# Substitutions in a minibinder against a Wzt C-terminal domain-containing protein

The target was a Wzt C-terminal domain-containing protein from Nostocales.

Target sequence: MVEVDGIQFETVVSERVLPIPEAKRSVFTPVQLGIRITNNTETSFHFSSNFYSMFPELIVPDGQVMQTGIHCERLNRPMESDFFLVLPEKALTFSCNAFLFWIQNPKKKRDRQLTLNIPFPYEDIYVFRPLYPGTYQFRFKYRYSREGIGDLSRWIEPTVLQRIVENLWTGEVLTPLVDIQLVQS

Starting binder sequence: ERVRADIETKKLSDDRFRLDIDLEGKKIKVEMTSEEKEKIVKTKVKGKKYVIKLYYNSNSFNFFIYED

Structure prediction before any mutation:
Amino acid sequence: MVEVDGIQFETVVSERVLPIPEAKRSVFTPVQLGIRITNNTETSFHFSSNFYSMFPELIVPDGQVMQTGIHCERLNRPMESDFFLVLPEKALTFSCNAFLFWIQNPKKKRDRQLTLNIPFPYEDIYVFRPLYPGTYQFRFKYRYSREGIGDLSRWIEPTVLQRIVENLWTGEVLTPLVDIQLVQS
Amino acid sequence: ERVRADIETKKLSDDRFRLDIDLEGKKIKVEMTSEEKEKIVKTKVKGKKYVIKLYYNSNSFNFFIYED
């Protein structure tokens, strides 16, 4: 675990050995990927579980952070419910139901790519492809800065927004690396 | 409201990236450097105006798509 000024961050991984699924429609290997945030301070803080703050990072066997794709099915509409107040000595876990599967390249027929999709609320999906058998490392970058919330007043009432921002935890942290092994099945 | 978008990133060099954006069928190519913190793309698709805010953060991108 990693602790920054009394805030503890952990990487949550439900399965560390993922069998590579058969390359068939609707066949996939599930895994829960998440973050646990523990408030060991005497002050309450707001944290976000959404596209503002949690960035999955997958490190390939050669040690480089993999480039990501993103798929969206709706416009981003920030809401008060995207922010969670964590009281002193309390913890919160955000978990995504990710899945490992084969996707067919629409432009290169017969070319299939092993892919990990990590869906977030509001239909934002982080996409990692192509993947191969081997040992990867996984973490989140948790980051919150005011630069990323520009026009939130367009969607959130100003009094409510002020209350959220007043207790908003700001900073940047890399959660601990967790080995995830993709195995031929 | 349903709006379909796909964003793919390609590393062009250690400090330059190309983002290939498909917003409702409209193809948009944007280049960013590692020194740029934010880039704003405004576009119109099928009579609707959209704003795409792109944030570079190390080897990852954050984005925010909304109707203008």

All structures and binding effects described here were computed rather than measured.

## 1. D6N+I65E

Binder D6, in strand 1, hydrogen-bonded to and lay against target H71, while binder I65, in strand 6, paired its backbone with target N76. The model suggested that D6N+I65E loosened binding greatly, and the starting design remained the running best.

The variant could not be placed reliably on the target, so no contacts explained the loss or singled out either substitution.

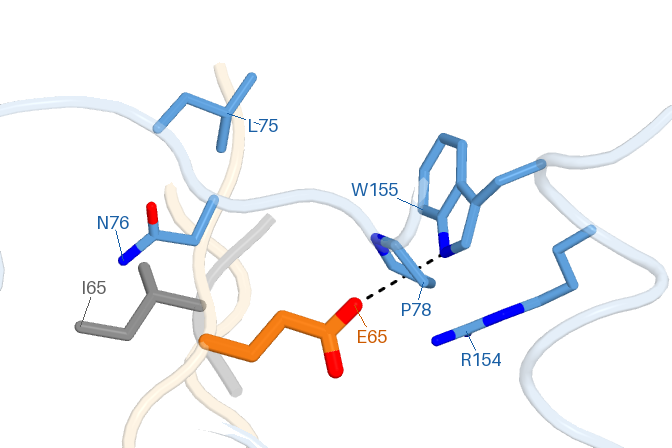
Binder I65E, with the old side chain gray, the new one orange, and target L75, N76, P78, R154 and W155 blue. Throughout, dashed lines are the polar contacts of just the one model drawn; only those that persist from model to model count as bonds in the text.

## 2. Y55N+S58R

Binder Y55, in strand 5, only grazed target E147, as binder loop residue S58 did target K141. Y55N+S58R was predicted to leave binding about unchanged and was not kept.

Binder N55 had no lasting partner, the backbone of binder R58 hydrogen-bonded to target K141, and binder S60 gained a hydrogen bond to target E57. The added bonds apparently brought no net benefit.

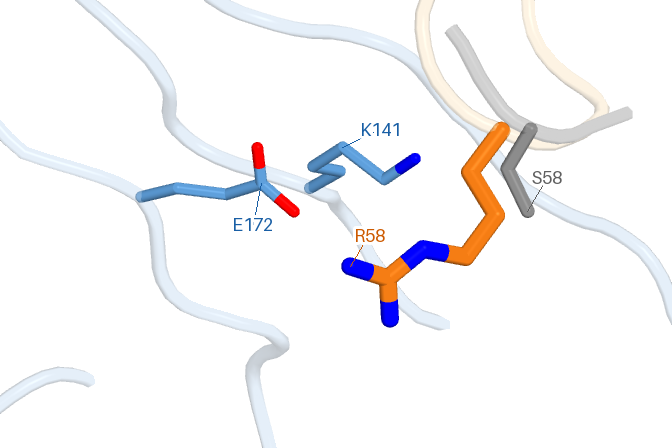
Binder S58R beside target K141 and E172.

## 3. T9I+F64L

Binder T9, in strand 1, hydrogen-bonded to target Q67 and the backbone of target T68. Binder F64, in strand 6, rested against target Y52, N76, P78 and W155. For T9I+F64L, expected binding was on par with the running best, which stayed in place.

Binder I9 lost the threonine's hydrogen bonds, while L64 kept the packing except against target P78. New backbone hydrogen bonds, from binder E1 to target L75 and binder S58 to target K141, may have compensated.

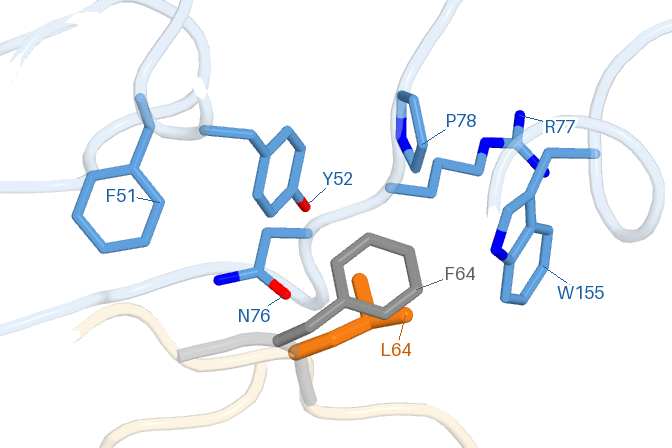
Binder F64L among target Y52, N76, P78 and W155.

## 4. R4W+I65L

Binder R4, in the N-terminal loop, formed a salt bridge with target E73, and binder I65 held target N76 through its backbone. On this prediction, R4W+I65L would make binding far weaker, and the pair was dropped.

No dependable bound arrangement emerged, leaving the cause open.

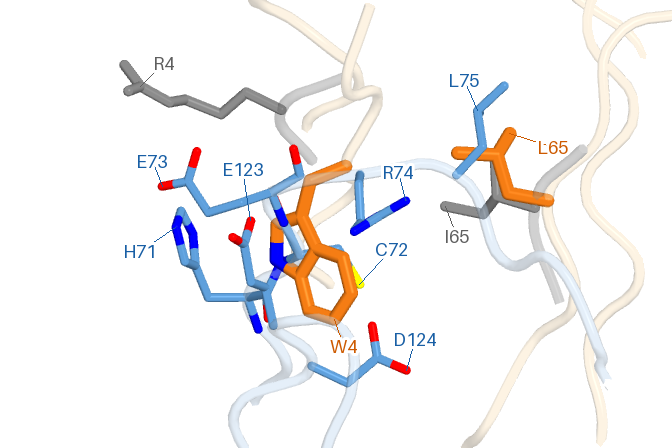
Binder R4W+I65L laid onto the earlier design's pose, with target H71, E73, R74, L75 and E123.

## 5. I65L

I65L was next applied alone, at the binder position whose backbone bonded to target N76. Predicted binding went up, and the variant became the running best.

Binder L65 kept those bonds and added packing against target L75, which leucine's shape probably reached more easily. This also implicated R4W in the previous loss, perhaps through tryptophan's bulk.

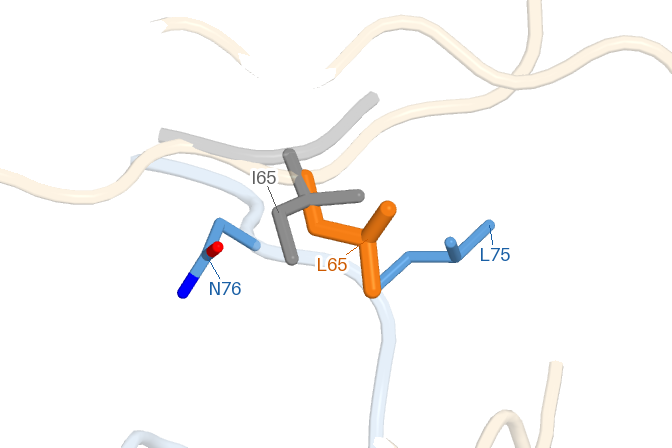
Binder I65L beside target L75 and N76.

## 6. V3D+I7Y

Binder V3, in the N-terminal loop, paired its backbone with target E73 and R74 and leaned on target L75. Binder I7, in strand 1, met target I70 through both backbone bonding and packing. With V3D+I7Y, modeled association was strongly disfavored relative to the running best, and neither substitution was kept.

The binder moved to a different pose, where its D3 formed a salt bridge with target R16 and its Y7 lay against target Q32 and S95, hydrogen-bonding to the latter. A charge or a large ring beside the original nonpolar partners may have disrupted the strand pairing.

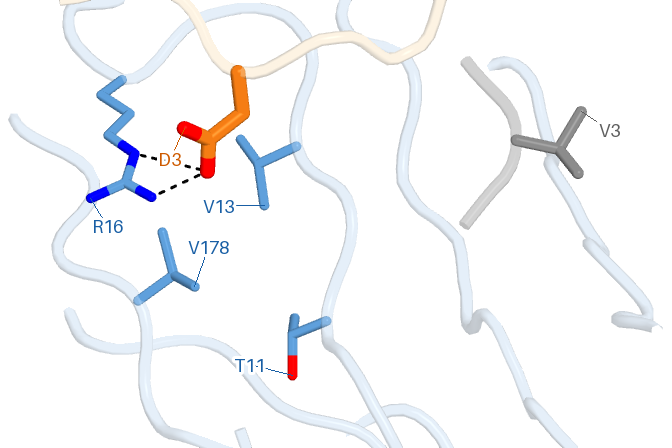
Binder V3D, with the old binder laid onto the new pose near target T11, V13, R16 and V178.

## 7. I7M

I7M changed only the strand 1 binder residue that paired with and rested on target I70. The modeled complex suggested that it tightened binding, and it joined I65L in the running best.

Binder M7 kept both interactions. Farther away, binder N57 shifted its packing from target R143 to F55, binder S58 engaged target E57, and binder Y55 lost a hydrogen bond to target D151. Flexible methionine may have let the binder settle differently, although the local contacts did not explain the gain.

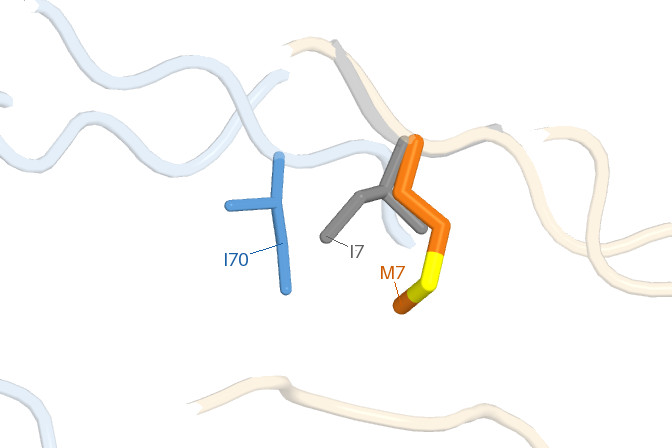
Binder I7M beside target I70.

## 8. D6S

Binder D6 still lay against target H71 and hydrogen-bonded to it. D6S was predicted to leave binding essentially unchanged and was not carried forward.

Binder S6 merely brushed target I70 and H71, while binder R4 gained packing on target E73 and binder R2 lost an unfavorable approach to target R74. The aspartate seemed dispensable, making I65E the likelier, though unproven, source of the loss in variant 1.

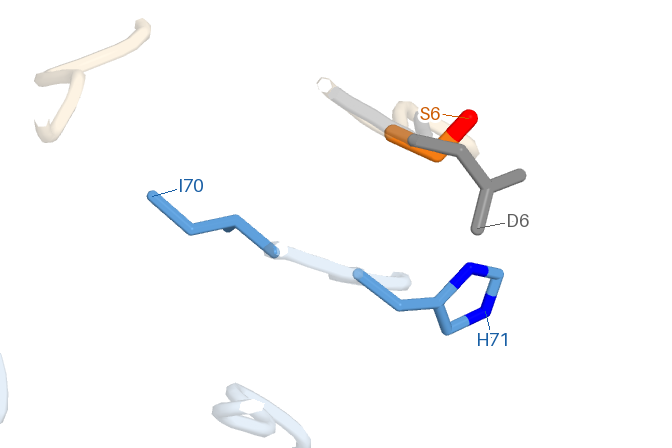
Binder D6S beside target I70 and H71.

## 9. Y55K+Y56N

Binder Y55 and Y56, in strand 5, had no persistent target contacts in the running best. For Y55K+Y56N, binding was expected to be stronger, and both substitutions were kept.

Binder K55 formed a salt bridge with target D151, and binder N56 lightly touched target R143. Binder S58 traded target E57 for hydrogen bonds to target K141 and E172, while binder S60 settled against target F55. The new charge pair plausibly helped, but neither substitution was tested alone.

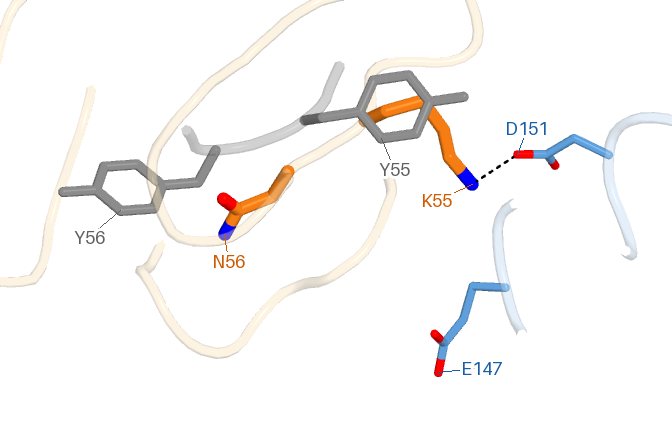
Binder Y55K+Y56N with target E147 and D151.

## 10. A5L+F64I

Binder A5, in strand 1, paired its backbone with target C72, and binder F64 now sat against target Y52, P78, D151 and W155. On this prediction, A5L+F64I would make binding stronger, so it became the running best.

Binder L5 and I64 retained the same partners, so the contacts did not account for the improvement. Both residues suit a strand, which may have mattered, but the credit could not be divided.

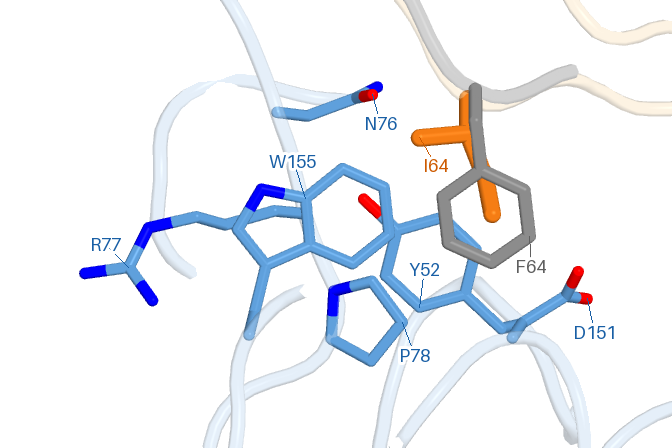
Binder F64I among target Y52, P78, D151 and W155.

## 11. R4L

Binder loop residue R4 now rested on target H71. When R4L was applied, computed binding stayed roughly flat, and arginine was retained.

Binder L4 lay against target E73 instead, and binder R2 lost its salt bridge with target E123. Position 4 apparently did not need a positive charge, consistent with size or shape having been the trouble with tryptophan.

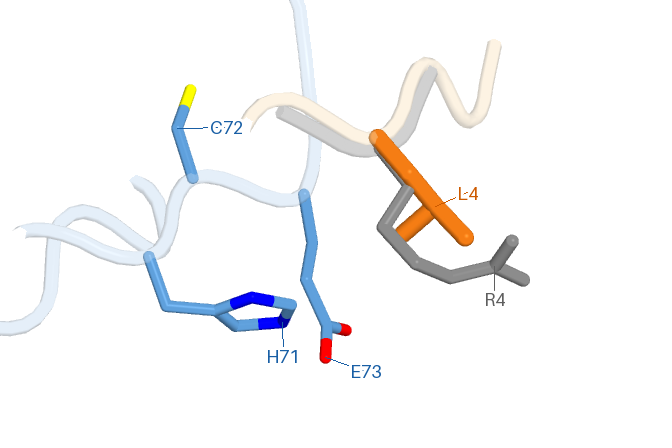
Binder R4L beside target H71, C72 and E73.

## 12. E8K

Binder E8, in strand 1, formed a salt bridge with target R129. For the binder carrying E8K, predicted association was on par with the running best, which was not replaced.

Binder K8 put a positive charge near target R129. Among other shifts, binder F63 gained packing on target F51 and binder N62 lost a hydrogen bond to target Y126. Tolerance of the charge reversal suggested that this salt bridge contributed little.

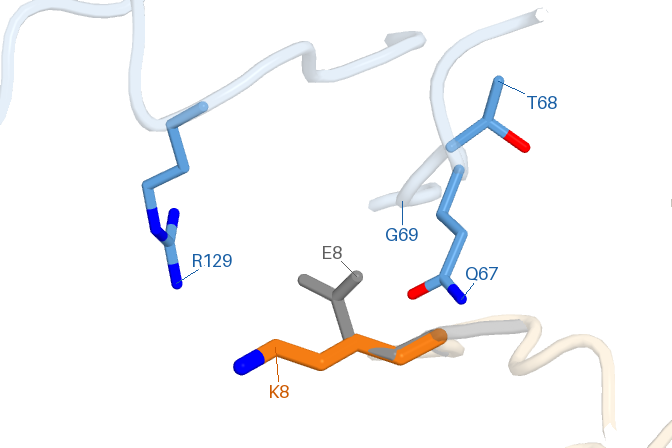
Binder E8K near target Q67, T68, G69 and R129.

## 13. E8R+K55Q

Binder E8 and K55 formed salt bridges with target R129 and D151, respectively. The modeled complex suggested that E8R+K55Q loosened binding, and the pair was set aside.

Binder R8 hydrogen-bonded to the backbone of target R129 despite their like charges. Binder Q55 only skimmed target Y52 and D151, and binder K37 lost its salt bridge with target E147. Because E8K had been tolerated, weaker pairing with these acidic residues was the likelier cause, though an effect of arginine could not be excluded.

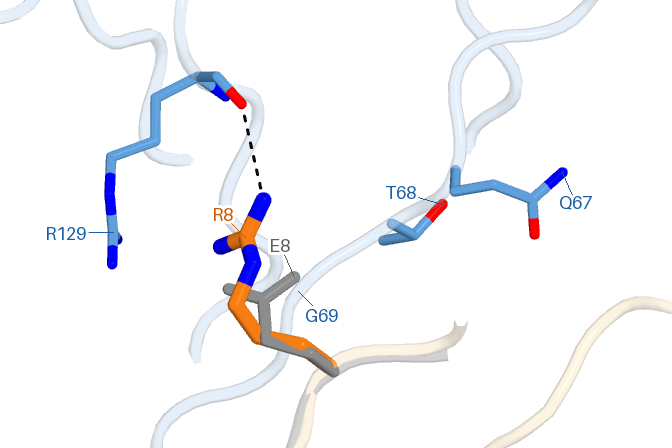
Binder E8R near target Q67, T68, G69 and R129.

## 14. S60D

Binder S60, in strand 6, touched target F55 and hydrogen-bonded to target K141. S60D was predicted to make little difference to binding and was not adopted.

Binder D60 formed a salt bridge with target K141 but also pressed against the negatively charged target E57. Attraction and repulsion may have canceled.

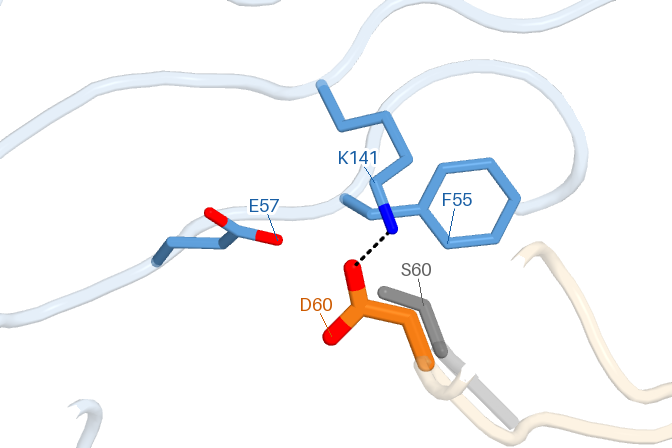
Binder S60D among target F55, E57 and K141.

## 15. S60W+Y66V

In strand 6, binder S60 contacted target F55 and K141, and binder Y66 lay against the target's helical R154 and W155. With S60W+Y66V applied, predicted binding fell sharply, and the running best stood.

Binder W60 spread over target F55, E57, K141 and L174 without the serine's hydrogen bond, while binder V66 kept the tyrosine's partners. Binder K37 and S58 lost their bonds to target E147 and K141, respectively. Crowding at position 60, a smaller packing surface at 66, or both could have been responsible.

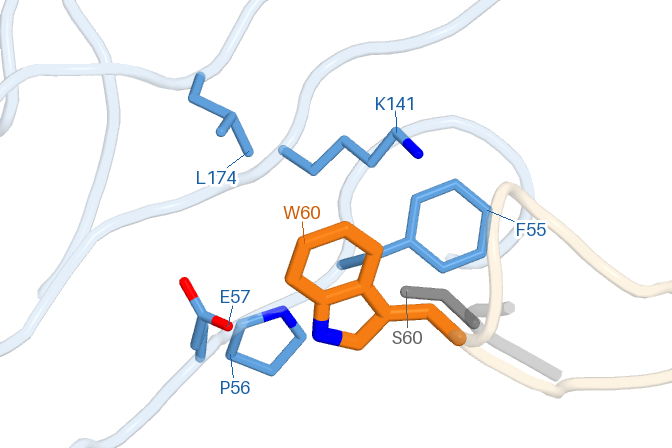
Binder S60W among target F55, E57, K141 and L174.

## What the predictions favored

The overall best design carried A5L+I7M+Y55K+Y56N+F64I+I65L. It was predicted to bind far better than the start, with a confidently modeled interface.

Final binder sequence: ERVRLDMETKKLSDDRFRLDIDLEGKKIKVEMTSEEKEKIVKTKVKGKKYVIKLKNNSNSFNFILYED

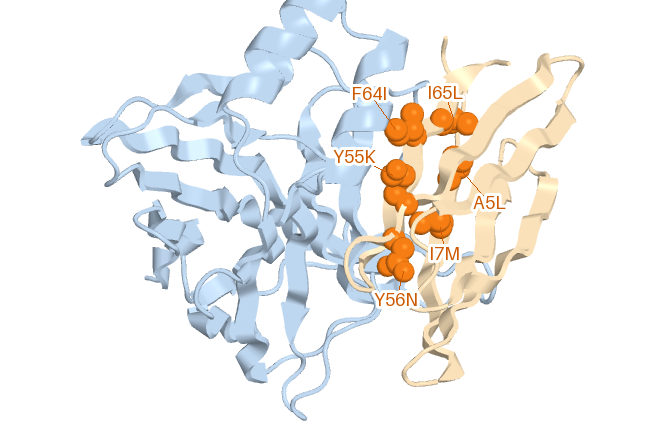
The whole final complex, with the target pale blue, the binder pale orange, and side chains that differ from the start as orange spheres.

The predictions favored backbone pairing with the target stretch from I70 to N76, through binder positions 1, 3, 5, 7 and 65. Nonpolar side chains accompanied it: methionine at binder position 7, and binder V3 and L65 against target L75. Binder F63 covered target I70 and C72, binder I64 (favored together with L5) met target Y52, P78 and W155, and binder Y66 lay on target R154 and W155.

Around this core, the favored design set binder K37, K53 and K55 against acidic target E147 and D151, and small polar residues at binder positions 58 and 60 near target K141. Binder positions 4, 6, 8 and 60 each tolerated a single substitution without predicted gain.

The predictions argued against acidic residues at binder positions 3 and 65, large aromatics at 4, 7 and 60, and giving up K55 or Y66. Each of these warnings came from a paired substitution, so each was less certain than the individually tested preferences for binder M7 and L65.